The starting design is a 73-residue minibinder whose two helices lie along a long helix of the MobV family relaxase from Priestia megaterium. Every structure and outcome described here is computed, and none has been measured.

Target sequence: MAKYGIIRMQKFKKDAITGIQKHNQREGVHSKNKDIDEDRTSFNYDLLNEERIHYHERINQMTAERVKRKVRADAVLVSEFFISASPDYMNAMPEGEQRRYFELAFDHLSEKYGKQNMLYATVHRDEATPHMHVGIVPITEDGRLAAKDYFHGKIKIMRIQDDFHEHMNKHGFDVDRGQPSELQHKSVHEFKKQEREKELKQLQQLVAHKEKELQQMDNLVELKAAPPVEIRSERRIEELCSQPIEVEAAKSVMGSKVKVEEADFHELMSFTKELQQTLAAEHERTHALSHELDRYEKENKTLKN

Starting binder sequence: RKNLRRLARKYDKLMARSNRVMDKLEAGDRTKRNDDAYFQVQMDLQDLIAEYRIENRRLTRFILGLPPLPDDQ

Computed backbone of the complex, before any changes:
């Protein structure tokens, strides 16, 4: 017999909440759902709520207490998990074991997504196969209503399946991962293995590419450090890489040929020597950069051949 | 590069000229002509430093794979 656990998730916005409440709590007439055995509806229970609740009212209370910003009109208000197992496996369990199955699943979801986020955990026993609906209001610890922080991306979706089955297996339920498609039990296991191998190979290729990029960056950093710019202070290094040095003495000469004062002359001589040193440093640095560019060009030609 | 060769020629000429002018002034040859030459050397040194810094920045960005600065267009 096939032994697989079933966990699916669906997101609901404001306009759907009253409908899922009426369905889950069996409110009113379920006229087109002939799968419901009304004689067995009294066997339904909720692991969180002893009595019926009003979903919108509870959601409004939870968001008013914990969400810092105004809730958008198009926000996901409920992420609902559907929990069951393959029909033969579930129906073969004694009633006490069925309850334990749903209790462990609810505990798992409560631990993973926060007890304070749980809205309902309704177990239906009035259909062909027992199943549970767990409603979660996706409020983050930093006060945002953001379902995508919990349920966005292929990796997070795969971990929902893996974590659920691992948890249930750890507690004595020998179930394999369910597939949303028509794939067989053995096919699910091999698909999971193939996906992990593919992801590992892609990550290995990405790591190798990044290591090559870092080596190229390290080579350039060493070149920049290897031409010793005799700039001994951070301030002078900054001067070499920034705006030109301004000299103000020129404006005191109005086109006449006037001798400079002796103290001013010594200052100008010292500044000129500083300018010569700066120019020599820029010359040598530019030469070193040009030489390194020639080396890169030669390496690229060799690699193409 | 053609631009690097041009800068190197300016560098050689300017360093030689500036050394000659400074040598005369240090020796006490304080004529009006030499003082005017000193002023011009100081201006030329600043200009050539600016030219080298532009080229240095351009080459550094090219080697790092960064886009050229707008002034390089």
């Amino acid at each position: 017999m096939a032994k697989y656990g079933i966990i699916r998730m669906q997101k609901f916005k404001k306009d759907a909440i009253t409908g899922i409440q009426k369905h889950n709590q069996r409110e009113g007439v379920h006229s087109k759902n002939k799968d419901i055995d009304e004689d067995r509806t009294s066997f339904n229970y909720d692991l969180l709520n002893e009595e019926r609740i009003h979903y919108h009212e509870r959601i409004n209370q939870m968001t008013a207490e914990r969400v810092k910003r105004k809730v958008r009109a198009d926000a996901v208000l409920v992420s609902e998990f559907f929990i069951s197992a393959s029909p033969d496996y579930m129906n073969a369990m004694p009633e006490g074991e069925q309850r334990r199955y749903f209790e462990l699943a609810f505990d798992h979801l409560s631990e993973k997504y926060g007890k304070q986020n749980m809205l309902y955990a309704t177990v239906h026993r009035d259909e062909a196969t027992p199943h549970m609906h767990v409603g979660i209001v996706p409020i983050t610890e930093d006060g945002r209503l953001a379902a995508k922080d919990y349920f966005h991306g292929k990796i997070k979706i795969m971990r929902i399946q893996d974590d659920f089955h691992e948890h249930m297996n750890k507690h004595g339920f020998d179930v394999d991962r369910g597939q949303p498609s028509e794939l067989q039990h053995k096919s699910v296991h091999e698909f999971k293995k193939q996906e992990r191998e593919k992801e590992l190979k892609q990550l290995q290729q990405l790591v190798a590419h990044k290591e090559k990029e870092l080596q190229q960056m390290d080579n350039l950093v060493e070149l920049k450090a290897a031409p010793p710019v005799e700039i001994r202070s951070e301030r002078r290094i900054e001067e070499l890489c920034s705006q030109p040095i301004e000299v103000e003495a020129a404006k005191s000469v109005m086109g006449s040929k006037v001798k400079v004062e002796e103290a001013d002359f010594h200052e100008l001589m010292s500044f000129t020597k500083e300018l010569q040193q700066t120019l020599a440093a820029e010359h040598e640095r530019t030469h070193a950069l040009s030489h390194e560019l020639d080396r890169y060009e030669k390496e690229n030609k060799t690699l193409k051949n | 590069r053609k631009n690097l060769r041009r800068l190197a020629r300016k560098y050689d000429k300017l360093m030689a000229r500036s050394n000659r002018v400074m040598d005369k002034l240090e020796a006490g040859d304080r004529t009006k002509r030499n003082d005017d030459a000193y002023f011009q050397v100081q201006m030329d040194l600043q200009d050539l430093i600016a030219e080298y810094r532009i080229e240095n920045r351009r080459l550094t960005r090219f080697i790092l794979g960064l886009p050229p600065l707008p002034d390089d267009q």

On binder helix 1, Y11, M15 and M22 cover the target from M269 to H283, while S18 and N19 hydrogen-bond to target Q276. Binder helix 2 follows the same target helix, setting L45, L48, I49 and Y52 around target L275 and L279. Salt bridges join binder E26 to target K273 and binder R53 to target E282.

## Round 1: L45S, Q46V, N56W

With L45S, Q46V and N56W, the binder ranks worse than the start. L45 lies against target L275 and Q276, whereas the small, polar serine reaches only L275. V46 adds target I237, and W56 leans on target R285 and L289, which the asparagine only grazed. The pose shifts, and binder M15 and I49 lose target L279 and L275, respectively. Thinner central packing may explain the result, though no single mutation can be blamed.

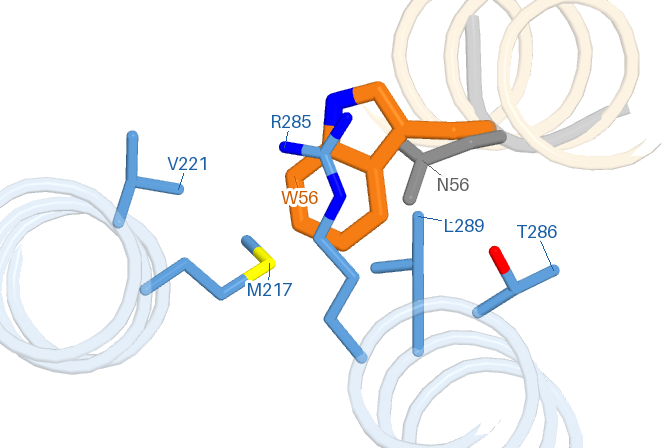
N56W near target R285, T286 and L289, with the old side chain gray, the new one orange and target residues blue. Here and below, any dashes link polar atoms that lie close in one sampled model; the discussion ignores those that don't recur across predictions.

## Round 2: Y11R, L59F, F62V

The combination of Y11R, L59F and F62V also ranks worse. R11 hydrogen-bonds to target H283 but gives up the tyrosine's contact with A280. F59 extends the leucine's footprint from target L289 to T286, S290 and L293, and V62 stays on L293. As the binder shifts, its Y38 no longer packs against target T272. A broader local contact evidently need not improve the whole interface.

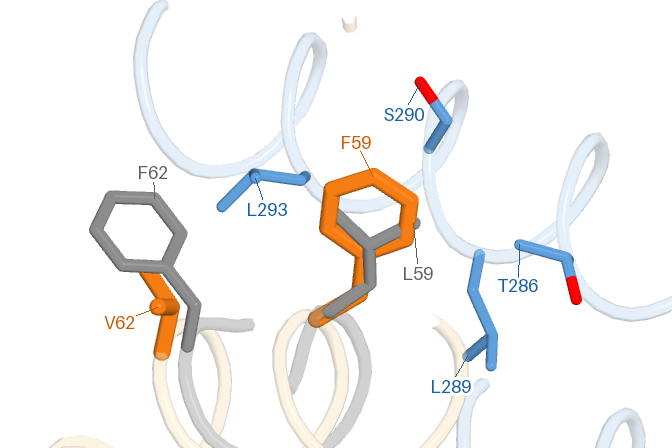
L59F and F62V beside target T286, L289, S290 and L293.

## Round 3: F39Y, Q42Y, L59W

Introducing F39Y, Q42Y and L59W makes the design rank far worse. Beforehand, F39 has no stable partner, Q42 rests on target F271 and L59 on target L289. The variant cannot be placed reliably, so its contacts are unknown. All three side chains grow, which makes crowding a possible cause.

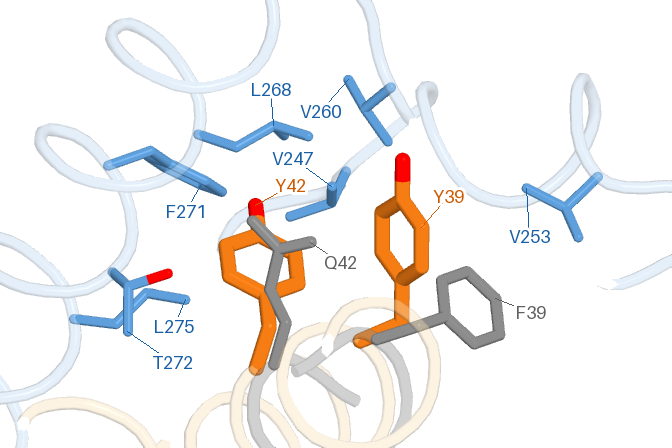
Q42Y and F39Y laid onto the earlier pose, near target L268, F271, T272 and L275.

## Round 4: L48W, R53T, N56W

The variant carrying L48W, R53T and N56W ranks far worse, leaving the start as the best design so far. Again the prediction settles on no dependable arrangement. Threonine cannot make the salt bridge from R53 to target E282, and the tryptophans may be too bulky beside target L279 and near R285 and L289. These possible costs cannot be separated.

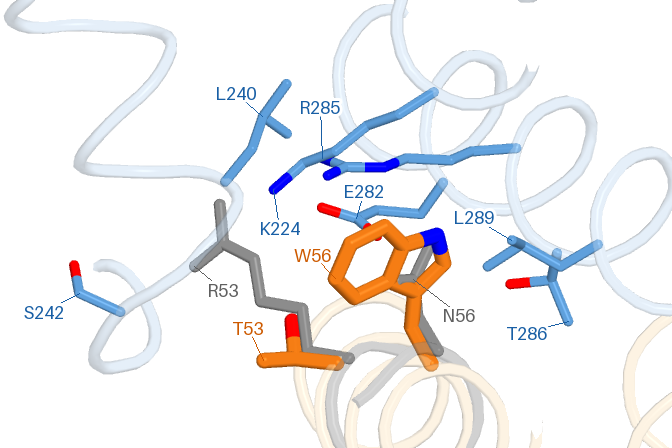
N56W and R53T laid onto the earlier pose, near target E282, R285, T286 and L289.

## Round 5: R1S, L4V, F62K

Together, R1S, L4V and F62K rank better, and all three are carried forward. V4 settles against target T286, which the leucine only brushed, and S1 comes just within reach of target S290. K62 keeps the phenylalanine's contact with target L293, plausibly through its hydrocarbon stem while its charge stays in water. Binder L59 and I63 gain target S290 and E292, respectively, suggesting a closer fit at this end.

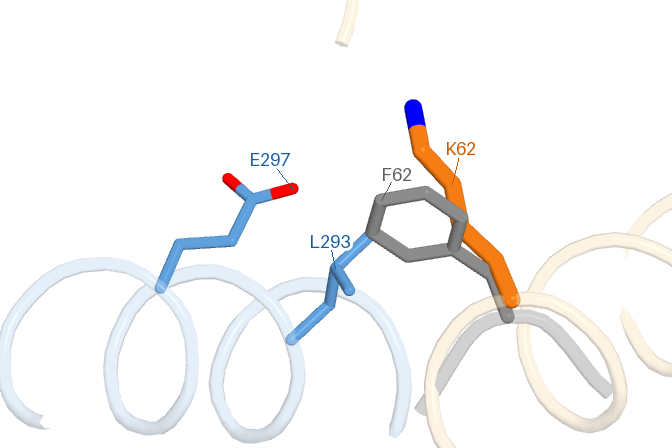
F62K with target L293 and E297.

## Round 6: Q46I

Q46I ranks about the same as the best design so far and is not kept. Glutamine and isoleucine both meet target L275, while a few contacts elsewhere lapse. Extra hydrophobicity here seems to bring no net benefit.

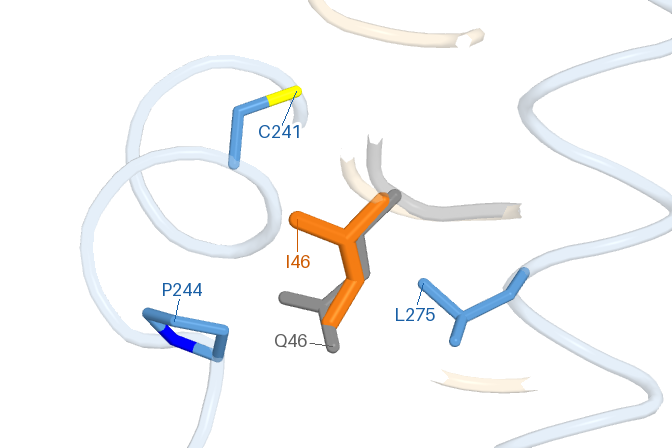
Q46I near target C241, P244 and L275.

## Round 7: A8D, E26D, R30A

A8D, E26D and R30A leave the ranking essentially unchanged and are set aside. Where alanine scarcely reached target H283, D8 hydrogen-bonds to both H283 and H287. The shorter D26, however, draws back from target M269, and A30 loses the arginine's faint contacts with target I245 and V260. Gains and losses may cancel.

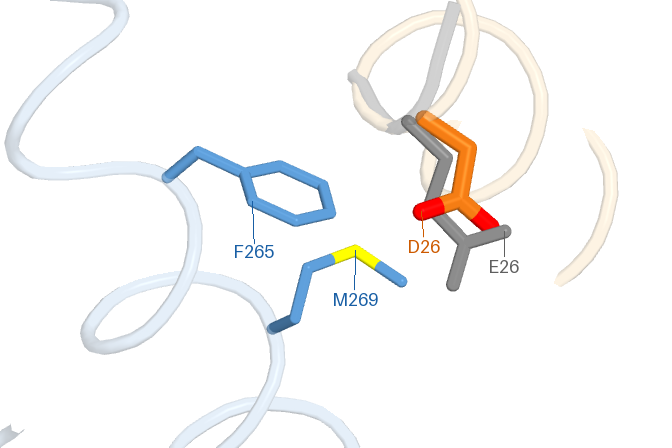
E26D beside target F265 and M269.

## Round 8: Y38L

The single mutation Y38L ranks better and joins the best design so far. The tyrosine lay against target L268 and hydrogen-bonded to its backbone. Leucine instead sits against target M269 and T272, and in the shifted pose binder Q42 reaches target L275. The smaller aliphatic side chain probably lets the helices nest well enough to outweigh the lost hydrogen bond.

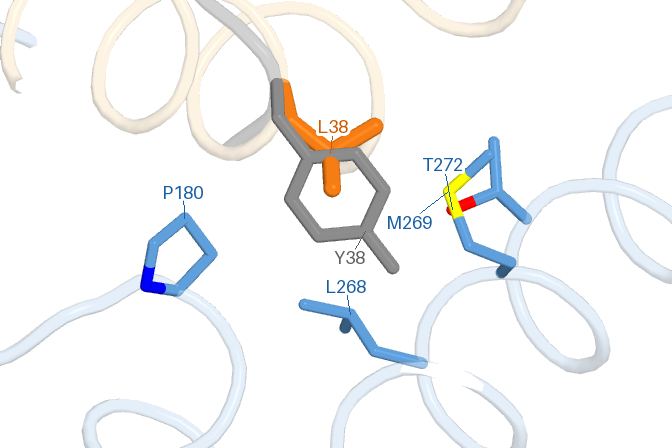
Y38L with target L268, M269 and T272.

## Round 9: M22I, L66R, L69I

With M22I, L66R and L69I, the design ranks about level, and none is retained. I22 touches the same target residues as methionine, M269, T272 and K273, so either hydrophobic shape appears acceptable. In the binder's tail, R66 loses the leucine's contact with target E213, and position 69 remains without a steady partner.

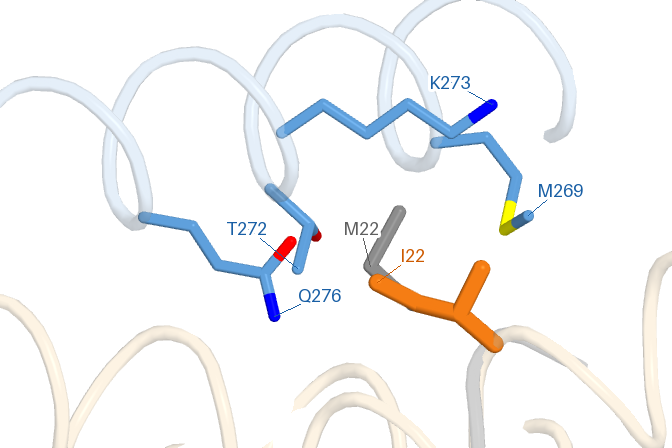
M22I among target M269, T272, K273 and Q276.

## Round 10: E55N

E55N alone ranks far worse and is discarded. The glutamate only skims target T286, yet with asparagine the binder adopts a different pose, in which N55 meets target L214. So light an original contact does not explain so large an effect. Losing a charge or introducing a poorer helix former might contribute.

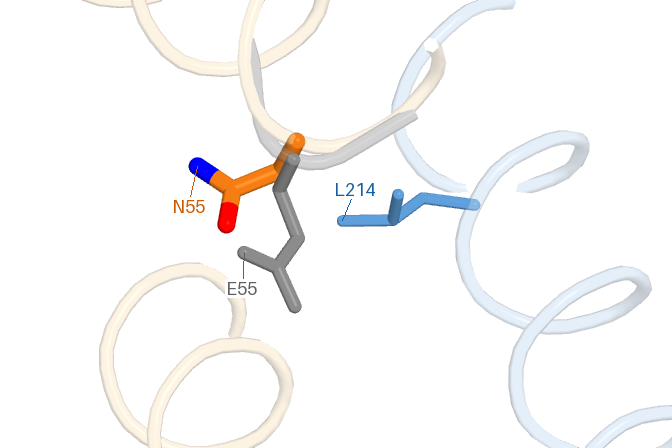
E55N with target L214.

## Round 11: Y11L, D35N, D47E

The ranking holds roughly steady with Y11L, D35N and D47E, which are not adopted. L11 preserves the tyrosine's contacts with target L279 and H283 but not A280. Neither aspartate had a lasting partner; N35 now grazes target V258, and E47 remains free. Elsewhere, binder E55 moves onto target T286, while binder S18 and N56 lose hydrogen bonds. An aromatic ring at position 11 seems dispensable in this setting.

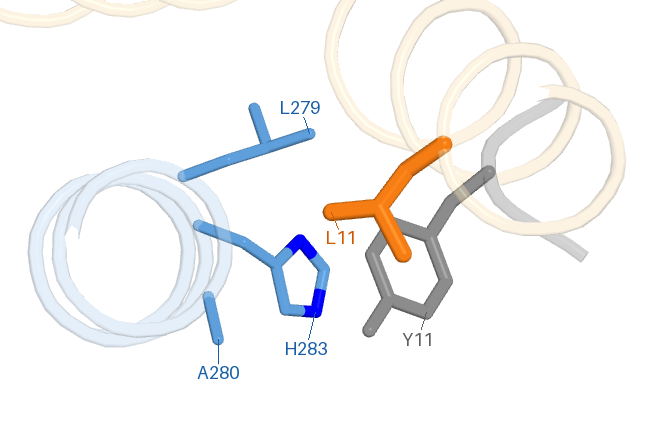
Y11L beside target L279, A280 and H283.

## Round 12: Q40L

Q40L ranks on a par with the best design so far and is dropped. Glutamine makes no consistent contact, whereas leucine reaches target K154 and I157. These lie outside the main target helix, and touching them brings no evident advantage.

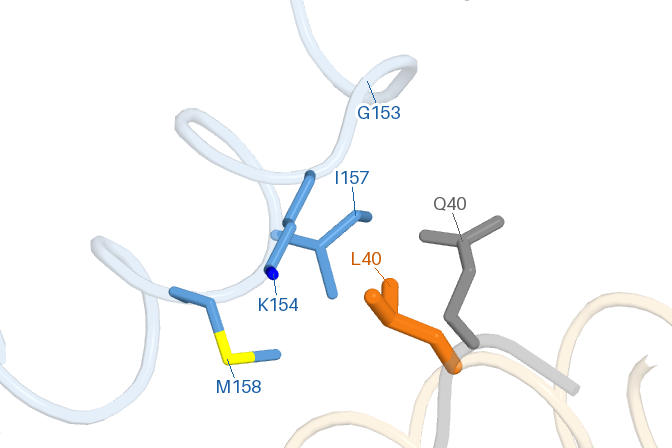
Q40L near target G153, K154, I157 and M158.

## Round 13: R33K

R33K makes no clear difference to the ranking, so arginine stays. The pose shifts, but neither side chain engages the target steadily and the positive charge is preserved, consistent with a neutral result.

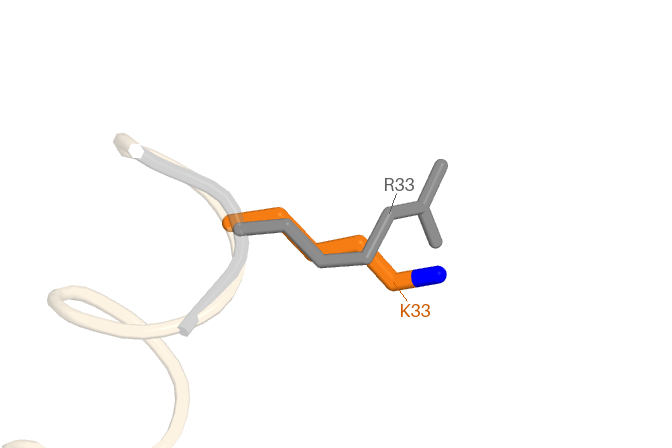
R33K, with no target residue close enough to draw.

## Round 14: D71K

D71K likewise ranks about the same and is not kept. This mutation reverses a charge in the binder's tail, where neither residue has a regular target partner, which probably explains the tolerance.

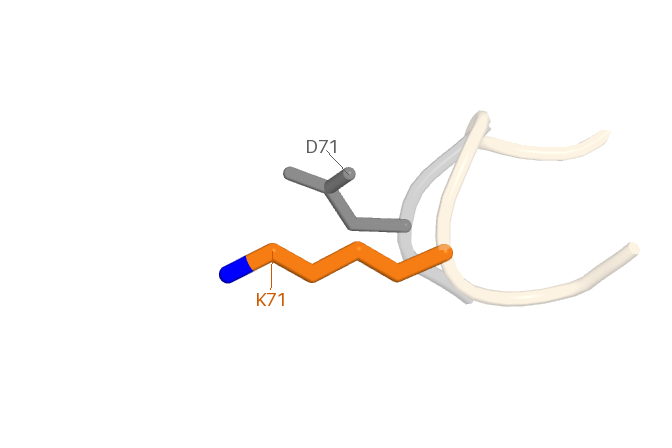
D71K, with no target residue near enough to show.

## Round 15: R30L, D35F, D44E

Combining R30L, D35F and D44E gives a design that ranks better, and all three are kept. In the loop between the binder's helices, L30 retains the arginine's contact with target F265 and adds a backbone-to-backbone hydrogen bond with target V258. F35 replaces an unengaged aspartate and fits against target V258, V260, F265 and L268. Position 44 stays off the interface. Covering this nonpolar patch with an aromatic ring is a likely source of the gain, although no variant isolates it.

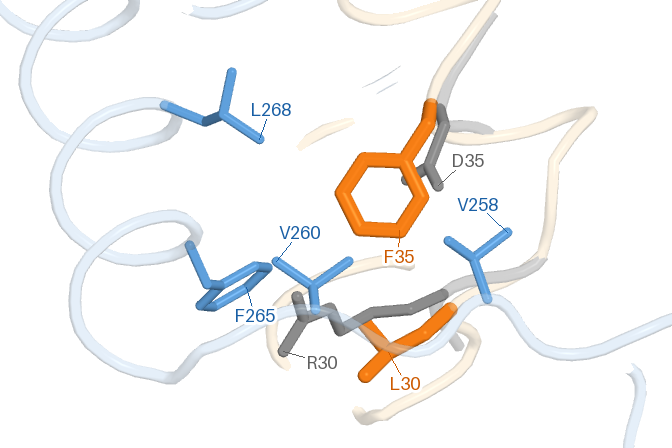
R30L and D35F with target V258, V260, F265 and L268.

## The resulting design

The best design overall carries R1S, L4V, R30L, D35F, Y38L, D44E and F62K. It ranks far better than the start, and its interface is predicted with confidence.

Final binder sequence: SKNVRRLARKYDKLMARSNRVMDKLEAGDLTKRNFDALFQVQMELQDLIAEYRIENRRLTRKILGLPPLPDDQ

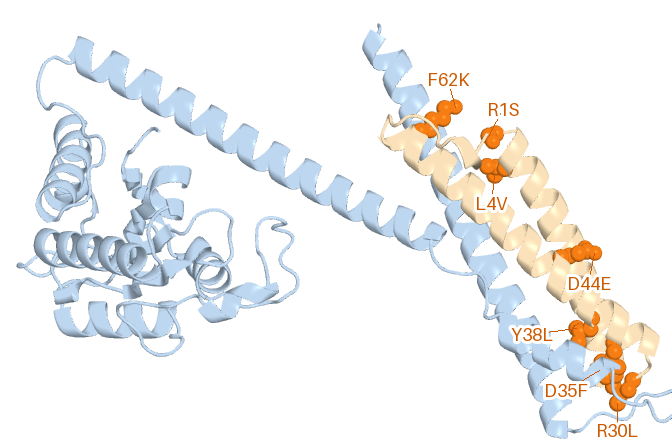
The final complex, with the target pale blue, the binder pale orange and side chains that differ from the start as orange spheres.

## What this target wants

The predictions favor a largely hydrophobic binder face running along the target helix. Binder Y11, M15, L45, L48, I49 and Y52 form its center around target L275 and L279. Polar contacts flank it: binder S18 and N19 with target Q276, E26 with target K273, and R53 and N56 with target E282.

Near the binder's loop, the clearest preference is leucine over tyrosine at position 38, facing target T272. L30 and F35, introduced together, are favored against the patch around target F265. At the opposite end, a compact V4 suits target T286, and lysine suffices at position 62 beside target L293.

The predictions disfavor E55N, as well as combinations that put large aromatics at binder positions 42, 48, 56 or 59, shrink L45 to serine or remove the R53 salt bridge, though the individual costs within those combinations remain uncertain.